# Engineering a nanobody against a Plus3 domain

The target was the Plus3 domain of zinc finger CCCH domain-containing protein 19 from Arabidopsis thaliana. The site spanned strands, loops and helical segments, mixing aliphatic side chains with charged and polar ones.

Target sequence: AVDMHNINLIYLRRSLVEDLLEDSTAFEEKVASAFVRLRISGNQKQDLYRLVQVVGTSKAPEPYKVGKKTTDYVLEILNLDKTEVISIDIISNQDFTEDECKRLKQSIKCGLINRLTVGDIQEKAIALQEVRV

Starting nanobody, 120 residues: QLQLVESGGGLVQPGGSLRLSCEASGFIFRLIFMAWYRQAPGKQRELVAFINIFGDTDYADSVKGRFTISRDNAKNTVYLQMNSLRPEDTAIYYCAKDNGGDSSEGPDYWGKGTPVTVSS

Predicted structure:
Amino acid sequence: AVDMHNINLIYLRRSLVEDLLEDSTAFEEKVASAFVRLRISGNQKQDLYRLVQVVGTSKAPEPYKVGKKTTDYVLEILNLDKTEVISIDIISNQDFTEDECKRLKQSIKCGLINRLTVGDIQEKAIALQEVRV
Amino acid sequence: QLQLVESGGGLVQPGGSLRLSCEASGFIFRLIFMAWYRQAPGKQRELVAFINIFGDTDYADSVKGRFTISRDNAKNTVYLQMNSLRPEDTAIYYCAKDNGGDSSEGPDYWGKGTPVTVSS
């Protein structure tokens, strides 16, 4: 089920993604199927964000900085029904909101993203727990 | 080396228009968020317009409906179209690479600025 607790288990803040870069051999495996938060800035004065699922990684044409680190990894994300490429430095390092989670639920219900099972979430949460200490 | 170079500033009469350009080099341009800020004499630098990598935009209330931010990824360039200019728009305009991830973090790279004066 998609709720605040379950999504939080597989949600990656920017700092955790940065930490995962230290083990490049497992990076894609660890980030795939997890969620990140992107700033989409809305139609009003409010900042708007969207939870998006990482579907893979690829390489940038040249290295770039993320915090104190340098990487050439970029994330492939599912932005609604479109696969897009993002650099790691543009993902949020703050908690997602209940409204953002509700919008994710709606996207899954409408068939824009594949349904997540409790088993899928548990499997991913366990894999991520090894890095979080 | 990372560089943001603004151009297109100048003197214009009230009600006039200007188009600012900012060419970015050393960045993977299609992957960075861009913004325009301005600073009037004696005031703090303020956000004018913002554009993310998906084309979503945001504006300060004082410029909504008059200014338009856009980007051309093929030219590594972000633009600010400024219409219906007022004396209050007089400032140095700065191109910036927004950090992108959280709005509270602000930009991490700045251009040198291009002055705009709106005066009779």

All structures and outcomes described here were model predictions, not experimental results. Numbering is sequential along each chain and follows no antibody scheme.

In the starting nanobody, I28 of CDR1 rested on target P61 and E62, and L31 on target V85, I86 and S87. In CDR2, I53 and F54 covered target L38, I86 and I90, while F50 and N52 met target R39. CDR3 formed salt bridges with target R14, R39 and D89. Each candidate was built from, and compared with, the best design so far, called the reference.

## Candidate 1: F33N, S103P and S104E

With F33N, S103P and S104E, predicted affinity rose above that of the starting design. Binder N33 lay against target I90, as the phenylalanine had. P103 gave up hydrogen bonds to target D47 and Y49, and position 104 still only brushed target Q94. Nearby, the backbones of binder G100 and G101 gained hydrogen bonds to target D89 and Y49, respectively. Proline may have favored a useful loop shape, but no substitution was isolated. All three were carried forward.

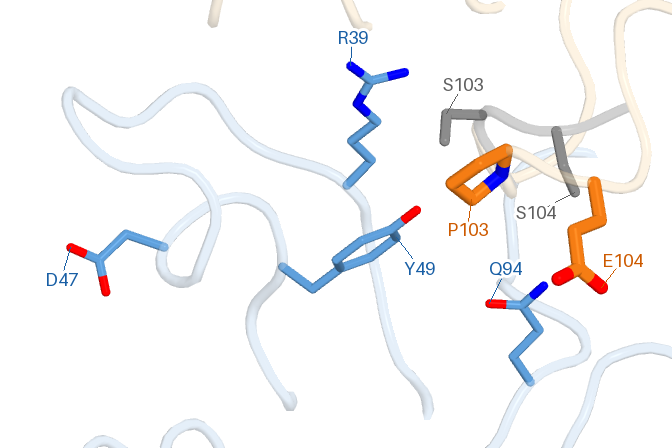
S103P and S104E near target R39, D47, Y49 and Q94, with old side chains gray, new ones orange and target residues blue. In every panel, a dashed line is a polar contact in that particular model; the text counts only contacts that most of the models share.

## Candidate 2: F50D

F50D was predicted to weaken binding. In CDR2, a ring lying against target R39 gave way to a salt bridge with it, while binder I28, N33 and D56 lost packing contacts. The charge pair apparently could not replace the aromatic surface, and F50 was retained.

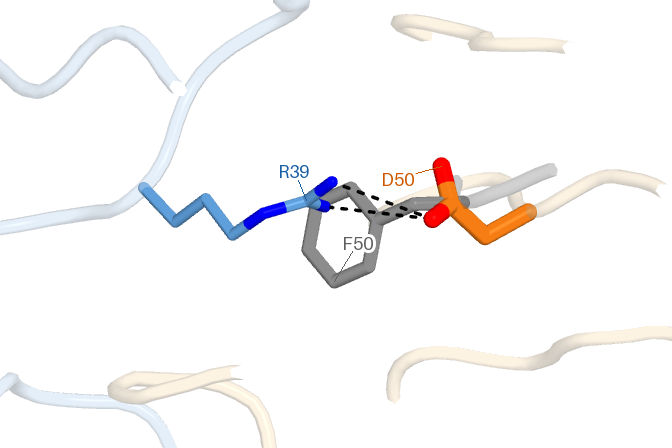
F50D beside target R39.

## Candidate 3: D102T

D102T was judged neutral for predicted binding and was not adopted. The CDR3 aspartate had hydrogen-bonded to target S92 and the N93 backbone, whereas threonine merely rested on target Q94. Those bonds may have contributed little net energy, as often happens where water competes for polar groups.

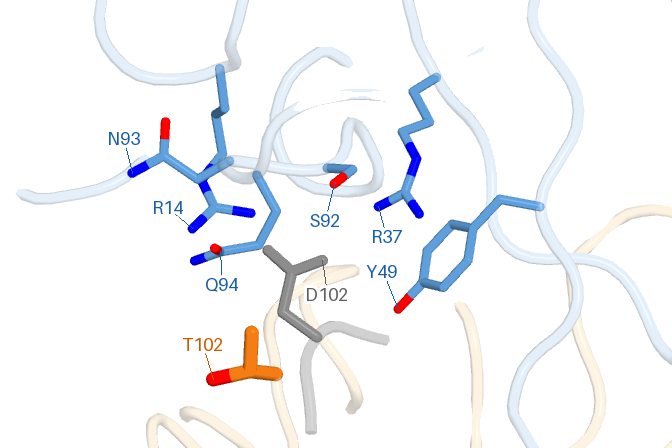
D102T among target R14, R37, Y49, S92, N93 and Q94.

## Candidate 4: G101A, D102S and E104D

Incorporating G101A, D102S and E104D reduced computed affinity, so the reference stood. The backbone at binder position 101 switched from target R39 and Y49 to S92, binder S102 took over the bond to Y49, and D104 found no stable partner. Binder N52 also lost its bond to the target R39 backbone. The disturbance thus reached from CDR3 into CDR2, but could not be assigned to one substitution.

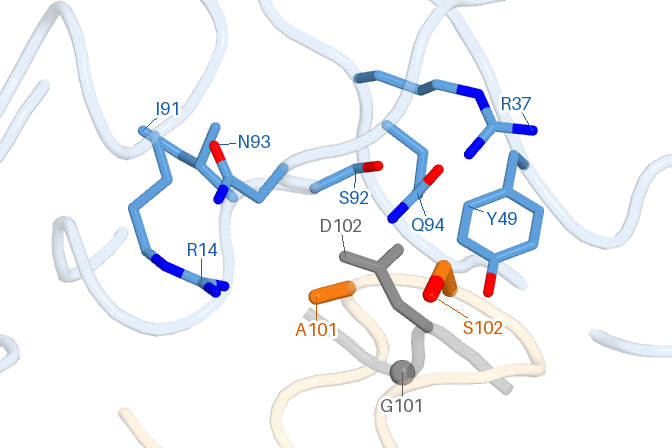
D102S and G101A with target R14, R37, Y49, I91, S92, N93 and Q94.

## Candidate 5: L31E

L31E made for a far worse predicted binder and was discarded. The CDR1 leucine had lain against target V85 and S87, with a backbone hydrogen bond to S87. Glutamate touched V85 and I86 but lacked that bond, and binder I28 left target E62 and Y64. Stripping water from a carboxylate beside aliphatic residues was a likely cost.

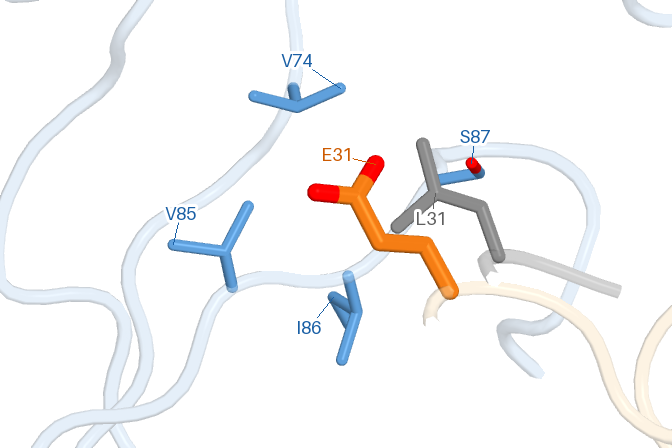
L31E beside target V74, V85, I86 and S87.

## Candidate 6: F50Q, I53L and G101W

For the variant with F50Q, I53L and G101W, predicted affinity fell sharply. In the reference, F50 had covered target R39, I53 had met target I86 and I90, and the G101 backbone had bonded to target R39 and Y49. The new complex could not be modelled reliably, so its contacts offered no explanation. Crowding by tryptophan was one possibility, and none of the three was kept.

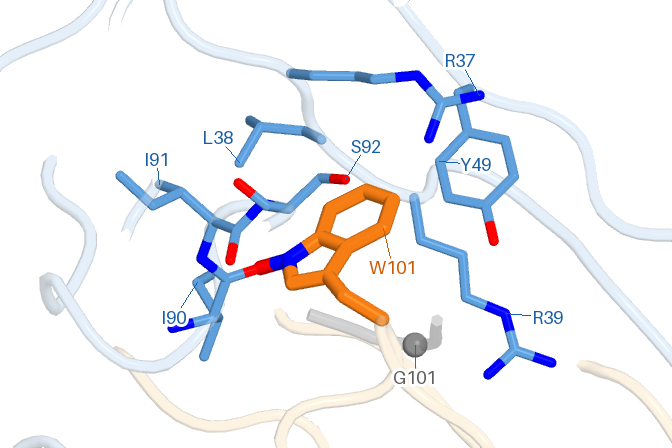
G101W with target R37, L38, R39, Y49, I90, I91 and S92.

## Candidate 7: D56Q

D56Q was predicted to leave binding about the same, and the reference stayed. The CDR2 aspartate had touched target loop residues I40 and S41, while glutamine touched only I40. A negative charge therefore seemed unnecessary here.

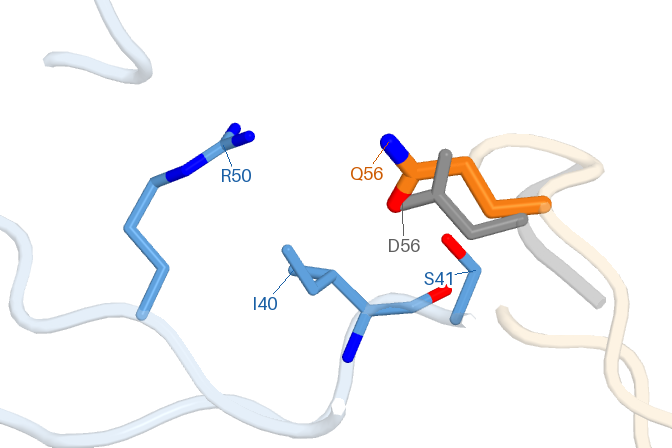
D56Q near target I40, S41 and R50.

## Candidate 8: D56L, T57Q and D102H

Together, D56L, T57Q and D102H counted as a slight loss for predicted binding and were set aside. Binder L56 met target R39 and S41 instead of I40 and S41, and Q57 lost a marginal contact with S41. H102 bonded to target R39 and Y49 in place of S92 and N93, while binder G101 lost its own bonds to R39 and Y49. Trading one set of bonds for another may explain the small net change.

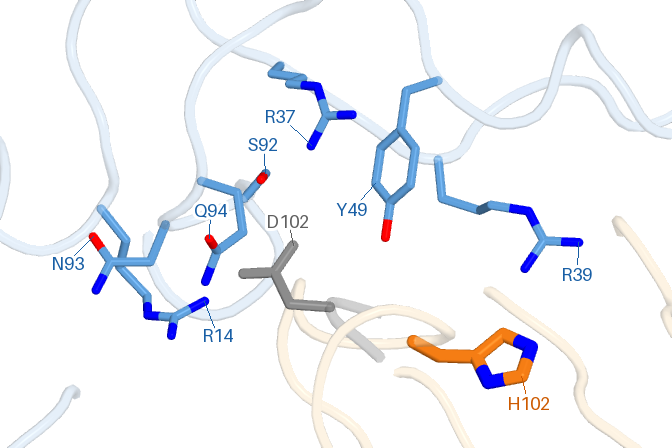
D102H among target R14, R37, R39, Y49, S92, N93 and Q94.

## Candidate 9: N99S, D102S and E105D

Introducing N99S, D102S and E105D did not appreciably alter computed affinity. Binder S99 and S102 both hydrogen-bonded to target R14. D105 kept the salt bridge to R14, added one to target R37, and assumed the bonds to target S92 and N93 formerly made by binder D102. CDR3 appeared to have redistributed its polar contacts without net benefit, and the reference was unchanged.

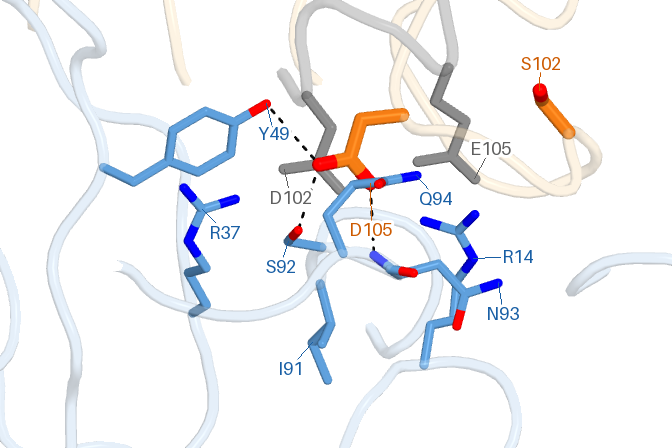
E105D and D102S, with the old binder laid onto the new pose, near target R14, R37, Y49, S92, N93 and Q94.

## Candidate 10: I28Y, N33Y and P103S

The combination of I28Y, N33Y and P103S gave a worse predicted binder and was dropped. Binder Y28 met target A60 and P61 rather than P61, E62 and Y64. Y33 added a bond to the target R39 backbone, and S103 recovered bonds to target D47 and Y49. However, binder L31 and N52 lost their hydrogen bonds, and I53 left target I90. The new contacts seemingly did not repay these losses.

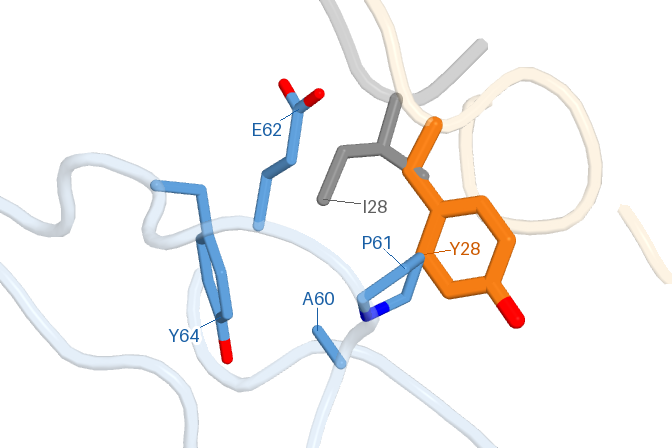
I28Y beside target A60, P61, E62 and Y64.

## Candidate 11: N52D, D102S and E105D

With N52D, D102S and E105D, modelled affinity fell below that of the reference, which was retained. The pose shifted, and binder D52 bonded to target S41 instead of the R39 backbone. Binder S102 bonded to target Y49, and D105 again engaged target S92 and N93. Because D102S and E105D had been tolerated in candidate 9, N52D was the likeliest cause, although that candidate also carried N99S.

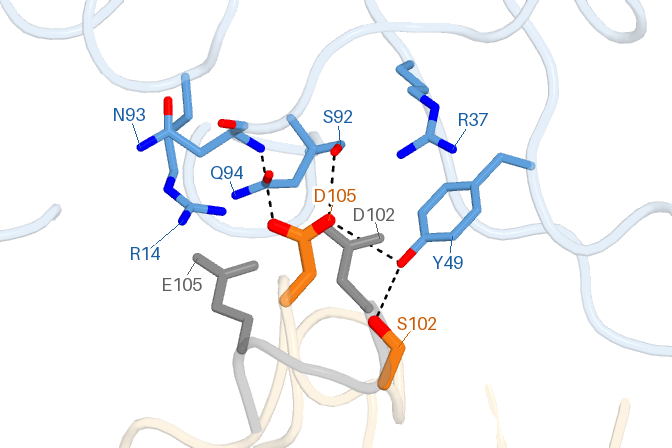
E105D and D102S, with the old binder superimposed on the new pose, beside target R14, R37, Y49, S92, N93 and Q94.

## Candidate 12: I28Y

On its own, I28Y was predicted to weaken binding. Tyrosine again reached target A60 and P61 at the expense of E62 and Y64, and binder N52 again lost its bond to target R39. The compact isoleucine, which was kept, probably fitted this target loop better than a long aromatic group.

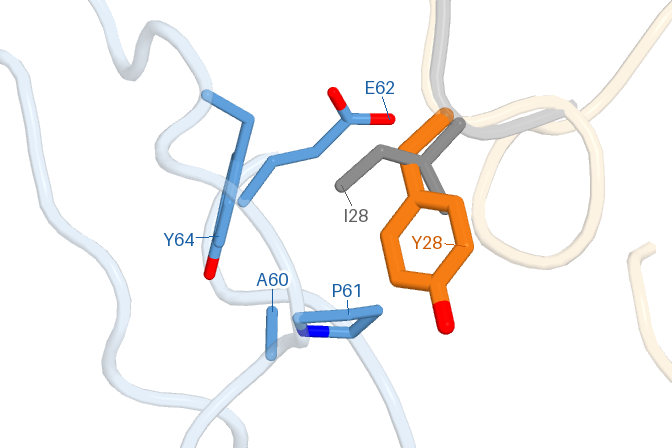
The single substitution I28Y with target A60, P61, E62 and Y64.

## Candidate 13: G100L

G100L amounted to a loss for predicted binding and was rejected. The CDR3 glycine had formed a backbone-to-backbone hydrogen bond with target D89. Leucine only grazed target R14, R39 and D89, and the nanobody shifted, losing CDR1 contacts. The loop may have needed glycine's small size or backbone freedom at this point.

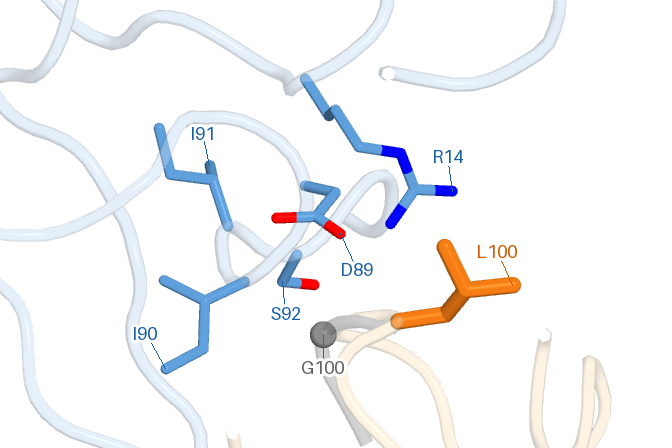
G100L near target R14, D89, I90, I91 and S92.

## Candidate 14: D102S

Incorporating D102S alone left expected affinity about level, and D102 stayed. Like threonine, serine touched target Q94 without bonding to S92 or N93, again suggesting that those bonds were dispensable. D102S by itself was therefore unlikely to explain candidates 4 and 11.

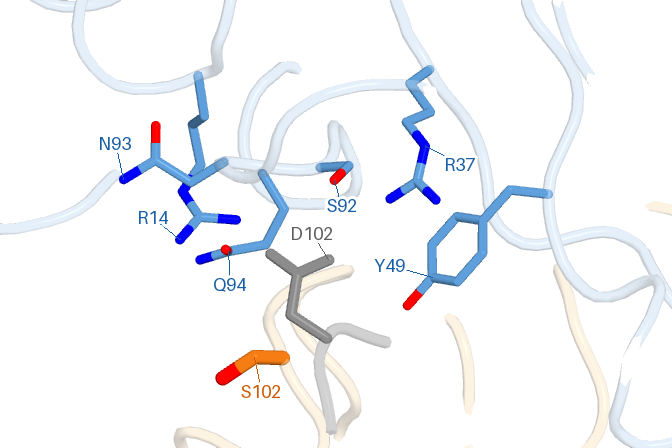
D102S among target R14, R37, Y49, S92, N93 and Q94.

## Candidate 15: F50W

F50W made for a better predicted binder and entered the reference. Phenylalanine had contacted only target R39, whereas tryptophan extended along R39, I40, S41 and G42. Taken with F50D, this suggested that the strand and adjoining loop rewarded a broad aromatic face more than a complementary charge.

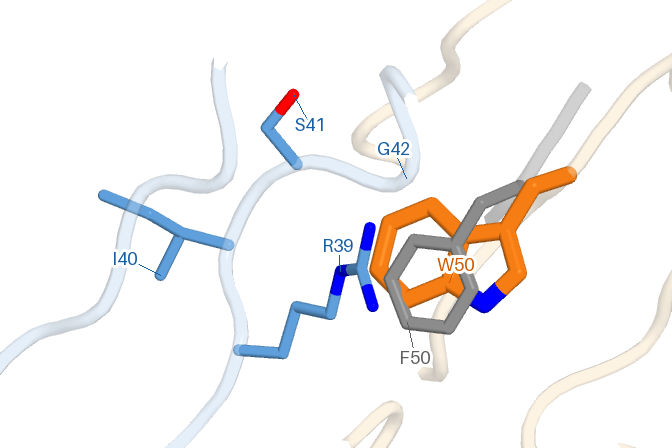
F50W beside target R39, I40, S41 and G42.

## Candidate 16: G101A

For the G101A variant, predicted affinity rose above that of the W50 reference, and the substitution was kept. Alanine preserved the backbone bond to target Y49, lost that to R39, and settled against target S92. Its methyl group plausibly filled a small space. In candidate 4, G101A had been combined with D102S and E104D in an F50 background, showing how a group's outcome can mislead about one member.

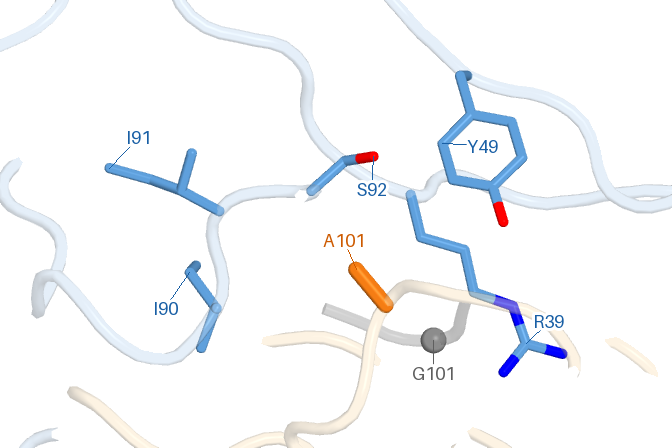
G101A with target R39, Y49, I90, I91 and S92.

## The resulting design

Candidate 16 was the best overall, with far better predicted binding than the starting nanobody and a confidently modelled interface. It carried F33N, F50W, G101A, S103P and S104E.

Final sequence: QLQLVESGGGLVQPGGSLRLSCEASGFIFRLINMAWYRQAPGKQRELVAWINIFGDTDYADSVKGRFTISRDNAKNTVYLQMNSLRPEDTAIYYCAKDNGADPEEGPDYWGKGTPVTVSS

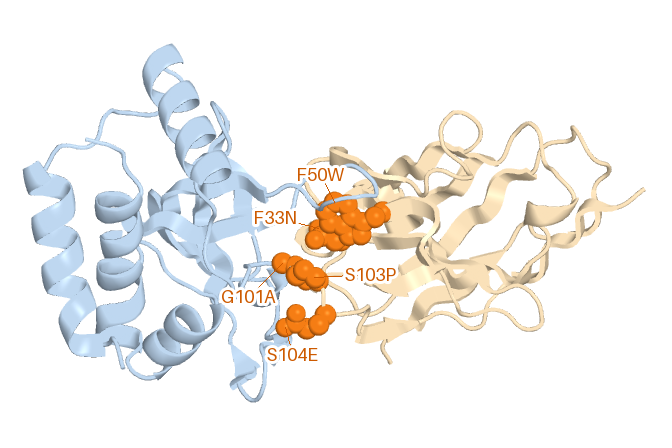
The whole final complex, with the target pale blue, the binder pale orange and side chains that differ from the start as orange spheres.

## What the target wanted from a binder

The predictions favored aliphatic side chains in CDR1, with binder I28 against target P61 and E62, and L31 against target V85, I86 and S87. In CDR2 they favored a large aromatic residue at position 50, over target R39 and I40, and probably asparagine at 52 for its bond to the R39 backbone. Binder I53 and F54 covered the hydrophobic patch of target L38, I86 and I90, though neither was varied alone.

In CDR3 the predictions favored small residues, glycine at 100 and alanine at 101. N33 in CDR1, with P103 and E104, was supported only as part of that group. Binder K97 and E105 formed salt bridges with target D89 and R14, while positions 56 and 102 accepted neutral polar replacements without gain.

The changes to avoid were a negative charge at binder position 31 or 50, and probably 52, tyrosine at 28, and bulk at 100 and possibly 101. Extra hydrogen bonds and salt bridges did not reliably help. Both single substitutions that improved predicted binding added packing where the nanobody already met the target.